# Substitutions in an antibody Fv directed at a nucleoside phosphorylase

The target is pyrimidine/purine nucleoside phosphorylase from *Polynucleobacter necessarius*.

Target sequence: MPNGVRKSVGVVLSSTLRFDISTKEIMEVVDGTAFVSIKGAPEQECNAGQSWEVEKGGYFIIRAEQPLHYVCRFE

Starting Fv, with VH and VL each numbered sequentially: VH: EVQLQQSGPELVKPGASVKISCKASGYNFIKRFMNWVKQSHGKSLEWIGDILPENGNTSYNQKFKARATLTVDKSSSTAYMELRSLTSEDSAVYYCVKTLSDPDKGVFMDVWGTGTTVTVSS VL: DIVMTQSPASLAVSLGQRATISCRASKSVKYQNVNKVHWYQQKPGQPPKLLIYLGSNLASGVPVRFSGSGSGTDFTLNIHPVEEEDVATYYCQHNYDSPPTFGSGTKLEIK

Predicted complex (target, then binder):
Amino acid sequence: MPNGVRKSVGVVLSSTLRFDISTKEIMEVVDGTAFVSIKGAPEQECNAGQSWEVEKGGYFIIRAEQPLHYVCRFE
Amino acid sequence: EVQLQQSGPELVKPGASVKISCKASGYNFIKRFMNWVKQSHGKSLEWIGDILPENGNTSYNQKFKARATLTVDKSSSTAYMELRSLTSEDSAVYYCVKTLSDPDKGVFMDVWGTGTTVTVSS
Amino acid sequence: DIVMTQSPASLAVSLGQRATISCRASKSVKYQNVNKVHWYQQKPGQPPKLLIYLGSNLASGVPVRFSGSGSGTDFTLNIHPVEEEDVATYYCQHNYDSPPTFGSGTKLEIK
Repeated sequence: MPNGVRKSVGVVLSSTLRFDISTKEIMEVVDGTAFVSIKGAPEQECNAGQSWEVEKGGYFIIRAEQPLHYVCRFE
Repeated sequence: EVQLQQSGPELVKPGASVKISCKASGYNFIKRFMNWVKQSHGKSLEWIGDILPENGNTSYNQKFKARATLTVDKSSSTAYMELRSLTSEDSAVYYCVKTLSDPDKGVFMDVWGTGTTVTVSS
Repeated sequence: DIVMTQSPASLAVSLGQRATISCRASKSVKYQNVNKVHWYQQKPGQPPKLLIYLGSNLASGVPVRFSGSGSGTDFTLNIHPVEEEDVATYYCQHNYDSPPTFGSGTKLEIK
């Protein structure tokens, strides 16, 4: 990617992952569906093209019923 | 119906390690985060960390990260917390705590274990 | 870490009266219009028990004489009418950030 933008890509197989955030993150679903609990909130369904962000110190939990692909940008 | 049965009291010397267990029943142990909480002398409560049994994913309170290790045995539905390099300040009651994970209610600690008293004595 | 400050540290209340317990967070614990605060009851010699979740929702089996209110940084647990079995220490707790943290507790006694 262009200068100044860090990205990572990942796959969540049918599983649940907790992310504790040390640097502000913007997460986007590229393919598939994520059920995301941000800071312990009720799950929100995030489909391809939808995103969420979490500030430093925050956390979120992703639950995938089917494999999904995501892109993570760091600020 | 949910029960978290913890191992019995421990009396240990400074510098030693302790490993306490929490046997879960009445819910899907594999799919729920298990938390560990320290209660010093019947008052202040401190979160140590959590673990998801499904994949071993852990998070730690930085205060405990250097000395605590969370593990599970999936076949026996048992979670473990090991605490190393004990001092008198580690004398406390330790609880395992189940996470409720509900699409409508959210995610938070709901059911507490029976508690394990650890006494560190010179 | 977010600091949860409870007051008072202890209180004595007559049977049938109201007990009011305060909890203040060092920063807002409200996310997307939801308060990330929970209340636990710990009776003597027992583990804590979930009482109120997300600021104001009663946990299963909790009597309606318990109520939670507040928003952002300031939260209140009310017990009305107070009954003998309510003798306990009450803790507020947030899960807005990691690590989750607890208040120092409020001990309720019957006078």

All structures and outcomes described here come from computational prediction and assessment of the interface, rather than from measurement.

## The light-chain loops

The first trial makes VL p.Tyr31Asn in CDR-L1, where the tyrosine lies against target Ile38, Lys39 and Ala41. The variant is predicted to bind far worse than the starting design, which remains the running best. It cannot be placed reliably on the target, so its contacts are unknown. A small amide probably cannot cover the surface that the aromatic ring spans.

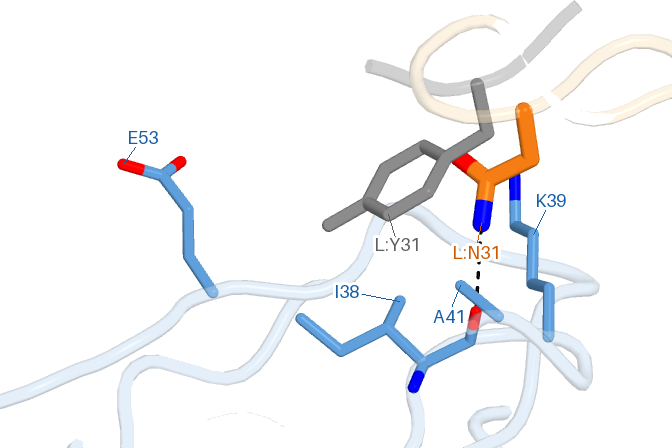
VL p.Tyr31Asn, with the old side chain in gray, the new one in orange, and target Ile38, Lys39, Ala41 and Glu53 in blue. Throughout, dashed lines are the polar contacts of just the one model drawn; some don't hold up in repeat predictions, and the text doesn't count them.

In CDR-L3, VL p.Tyr96Arg replaces a tyrosine that rests on target Lys39 and hydrogen-bonds to it through its own backbone. With this substitution, the complex is expected to form less readily. No dependable arrangement emerges, plausibly because the ring is lost and a positive charge arrives beside the lysine.

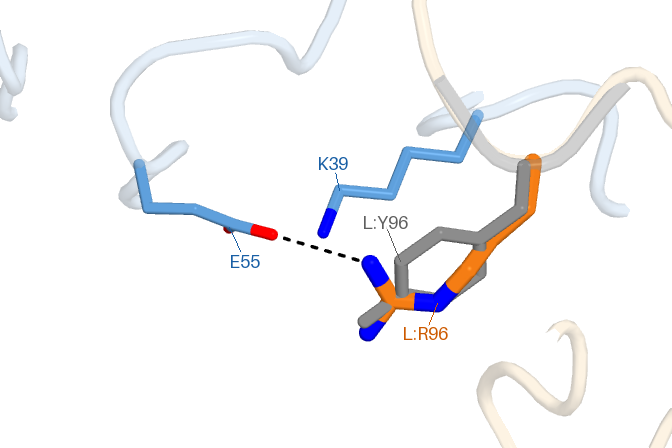
VL p.Tyr96Arg with target Lys39 and Glu55.

VL p.Ser98Thr alters a serine that hydrogen-bonds to target Arg18 and shares a main-chain hydrogen bond with target Gly57. Predicted affinity probably stays level with the running best, and the serine is retained. Threonine keeps both bonds while also touching and bonding to target Asp20, which suggests that the extra methyl group is tolerated but adds little.

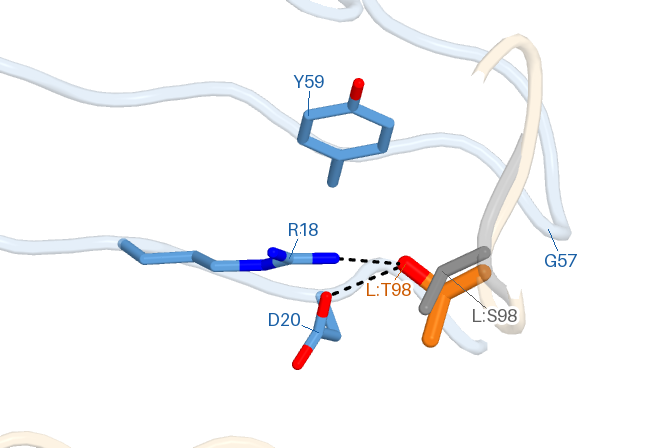
VL p.Ser98Thr with target Arg18, Asp20, Gly57 and Tyr59.

VL p.Asn95Asp changes a residue whose backbone hydrogen-bonds to target Tyr59. Owing to this substitution, the modelled interaction is reinforced, and the variant becomes the running best. Aspartate makes the same bond, so direct contacts do not explain the gain. Longer-range attraction to target Lys39 is one possibility.

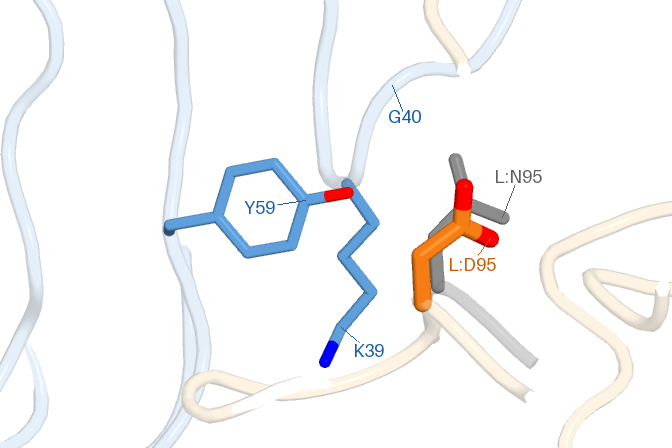
VL p.Asn95Asp with target Lys39, Gly40 and Tyr59.

## CDR-H2 and CDR-L3, around target Arg18 and Lys39

With VL Asp95 in place, VH p.Asn57Asp alters a CDR-H2 asparagine that touches target Leu17 and hydrogen-bonds to the backbone of target Arg18. This variant is predicted to bind far worse, and its position on the target is uncertain. Aspartate has nearly the same shape but no side-chain hydrogen-bond donor, and may leave a negative charge facing a backbone carbonyl.

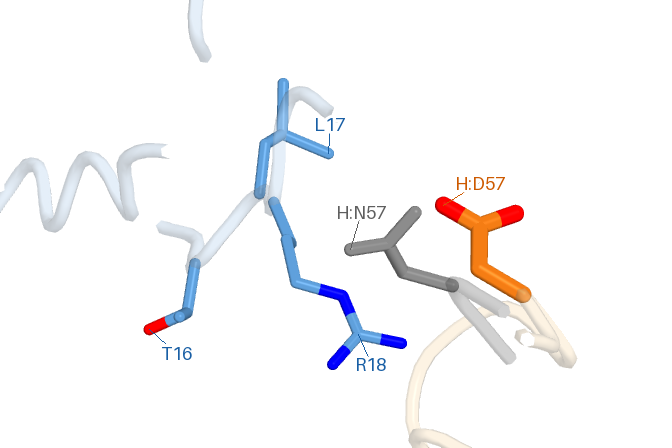
VH p.Asn57Asp with target Thr16, Leu17 and Arg18.

VL p.Tyr96Asp returns to the tyrosine lying against target Lys39. If the binder undergoes this substitution, the complex is expected to form much less readily. The prediction settles on no reliable geometry. An opposite charge near the lysine is apparently no replacement for the ring, and repulsion from target Glu55 may add to the cost.

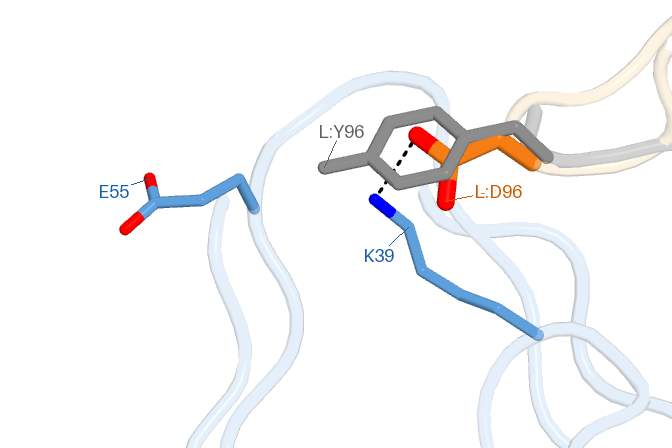
VL p.Tyr96Asp with target Lys39 and Glu55.

VH p.Asn57Gln lengthens the amide side chain that meets target Leu17 and the Arg18 backbone. Computed affinity probably sinks below the running best. Glutamine keeps the hydrogen bond but leans on Arg18 instead of Leu17. VH Glu54 gains contacts with target Ser15 and Thr16, while VH Phe33 loses touch with Thr16 and VH Trp47 with Arg18. The extra methylene seems to shift the fit of the surrounding residues.

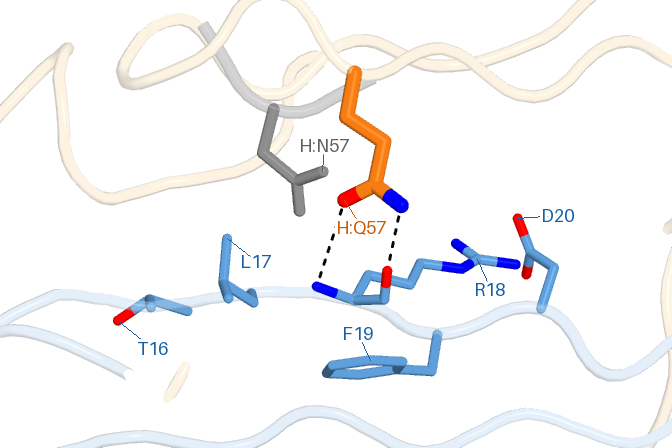
VH p.Asn57Gln with the target strand from Thr16 to Asp20.

VL p.Ser98Phe replaces the serine that, in the running best, hydrogen-bonds to target Arg18, Asp20 and the Gly57 backbone. The substitution undermines the predicted interaction. Phenylalanine presses against target Arg18, Asp20 and Tyr59 but makes none of those bonds, and several VH contacts rearrange. Taken with the threonine result, this suggests that the site suits a small hydroxyl-bearing residue.

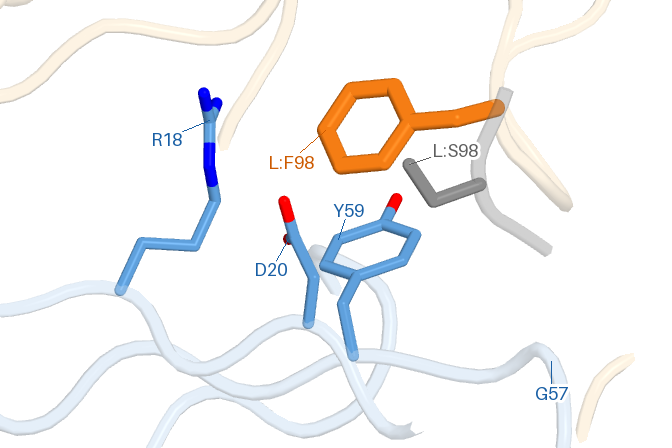
VL p.Ser98Phe with target Arg18, Asp20, Gly57 and Tyr59.

VH p.Glu54Gln neutralizes a glutamate that only grazes target Ser15 and Thr16. The variant is predicted to bind about as well and is not carried forward. Glutamine hydrogen-bonds to the Thr16 backbone, but at the edge of an interface such a bond may merely replace one with water.

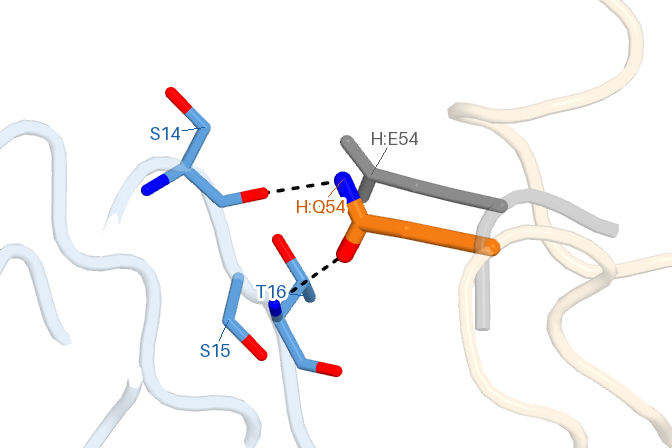
VH p.Glu54Gln with target Ser14, Ser15 and Thr16.

VL p.Asp97Arg reverses the charge of a residue that forms a salt bridge with target Lys39, touches target Gly57 and sits near the similarly charged target Glu55. After this change, the complex is expected to form far less readily. No trustworthy placement is found. Any benefit near Glu55 is presumably outweighed by exchanging the salt bridge for a bulky cation beside Lys39.

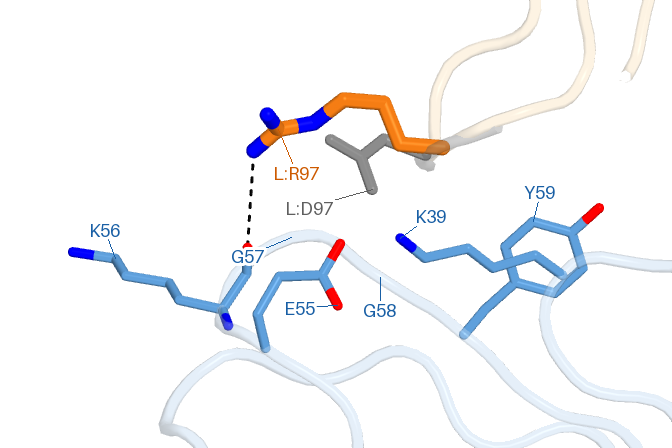
VL p.Asp97Arg with target Lys39 and Glu55 to Tyr59.

VL p.Tyr96Asn puts a neutral amide in place of the ring resting on target Lys39. Modelled affinity probably falls below the running best. The backbone hydrogen bond survives, but packing against Lys39 disappears, as does that of VH Val107 against target Gly40. All three replacements of this tyrosine fare worse, which points to a contribution from the ring itself.

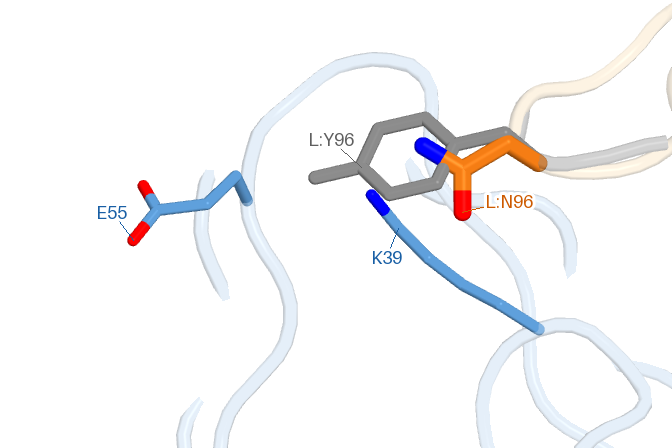
VL p.Tyr96Asn with target Lys39 and Glu55.

## CDR-H3 and the base of CDR-H2

VH p.Ser101Tyr enlarges a CDR-H3 residue that has no consistent contact with the target. Due to this substitution, the computed interaction is strengthened, giving a new running best. Tyrosine hydrogen-bonds to target Glu43 and lies against it and target Ile61 and Arg63. The ring probably reaches strand surface that serine is too short to meet.

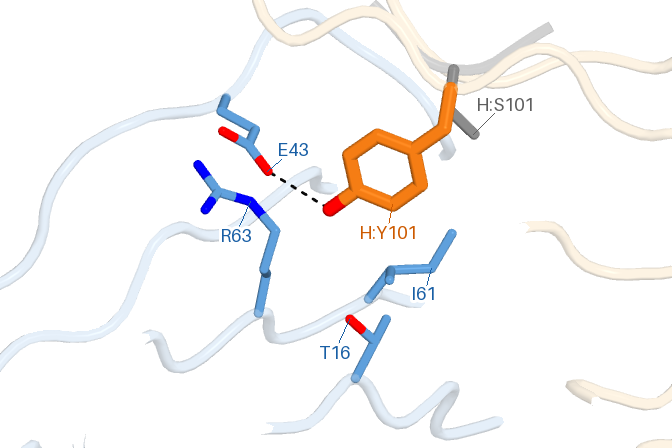
VH p.Ser101Tyr with target Thr16, Glu43, Ile61 and Arg63.

On that background, VH p.Asp50Trp replaces the CDR-H2 aspartate that forms a salt bridge with target Arg18. The variant is predicted to bind worse. Tryptophan lies against Arg18, but that arginine loses its contact with VH Trp47 and its hydrogen bond with VL Ser98, and VH Asn57 parts from target Leu17. The indole may crowd its neighbours.

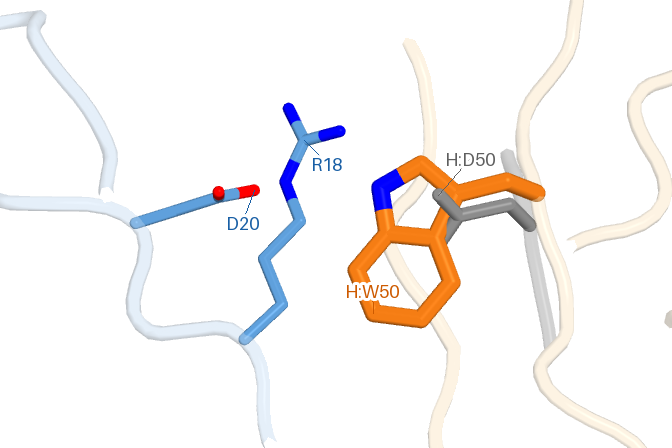
VH p.Asp50Trp with target Arg18 and Asp20.

VH p.Asp50Thr exchanges the same salt-bridging aspartate for a small, neutral residue. With threonine here, the complex is expected to form more readily, and the variant becomes the running best. Threonine sits against target Arg18, and the only loss elsewhere is the contact of VH Phe33 with target Thr16. The salt bridge thus appears dispensable, making bulk the likelier problem with tryptophan. Threonine may also cost less to bury than a carboxylate.

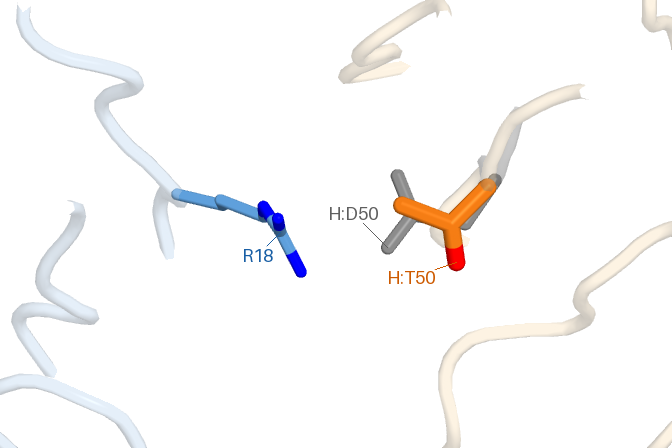
VH p.Asp50Thr with target Arg18.

VH p.Tyr101Gly removes the side chain that meets target Glu43, Ile61 and Arg63. Predicted affinity probably sinks far below the running best, so the tyrosine stays. Glycine makes no lasting contact, and VH Pro103 loses its main-chain bond to Glu43. VH Phe33 also separates from Ile61, and VH Thr50 from target Arg18. Beyond the missing ring, glycine's flexibility may loosen the loop.

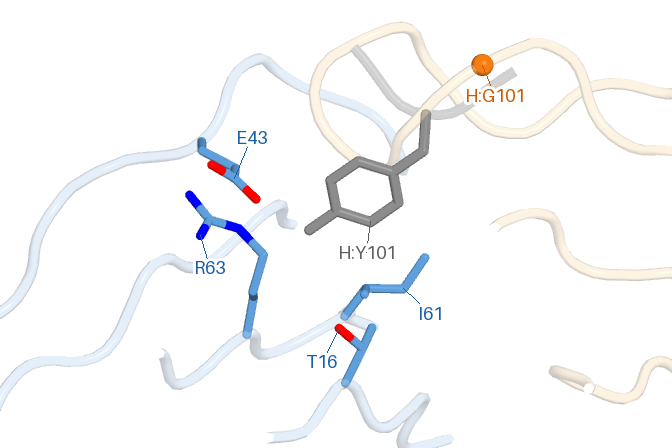
VH p.Tyr101Gly with target Thr16, Glu43, Ile61 and Arg63.

## The interface as a whole

The best design overall combines VL p.Asn95Asp, VH p.Ser101Tyr and VH p.Asp50Thr. It is predicted to bind far better than the starting Fv, although its interface is modelled with only moderate confidence.

Final sequence: VH: EVQLQQSGPELVKPGASVKISCKASGYNFIKRFMNWVKQSHGKSLEWIGTILPENGNTSYNQKFKARATLTVDKSSSTAYMELRSLTSEDSAVYYCVKTLYDPDKGVFMDVWGTGTTVTVSS VL: DIVMTQSPASLAVSLGQRATISCRASKSVKYQNVNKVHWYQQKPGQPPKLLIYLGSNLASGVPVRFSGSGSGTDFTLNIHPVEEEDVATYYCQHDYDSPPTFGSGTKLEIK

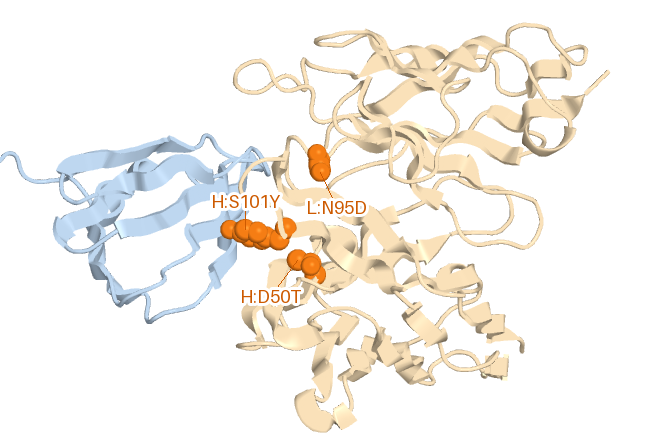
The final complex, with the target in pale blue, the binder in pale orange and the substituted side chains as orange spheres.

Around target Lys39, the predictions favor tyrosines at VL 31 and 96, a salt-bridging aspartate at VL 97, and another aspartate at VL 95, whose benefit the contacts leave unexplained. Over target Glu43, Ile61 and Arg63, they favor a tyrosine at VH 101, which offers both a ring and a hydrogen bond. Around target Arg18, they favor compact, neutral, polar side chains: threonine at VH 50, asparagine at VH 57, and serine or threonine at VL 98. VH 54 accepts either glutamate or glutamine.

The predictions disfavor removing any of the three tyrosine rings, placing arginine at VL 96 or 97, charging or lengthening VH 57, and putting large aromatic side chains at VH 50 or VL 98.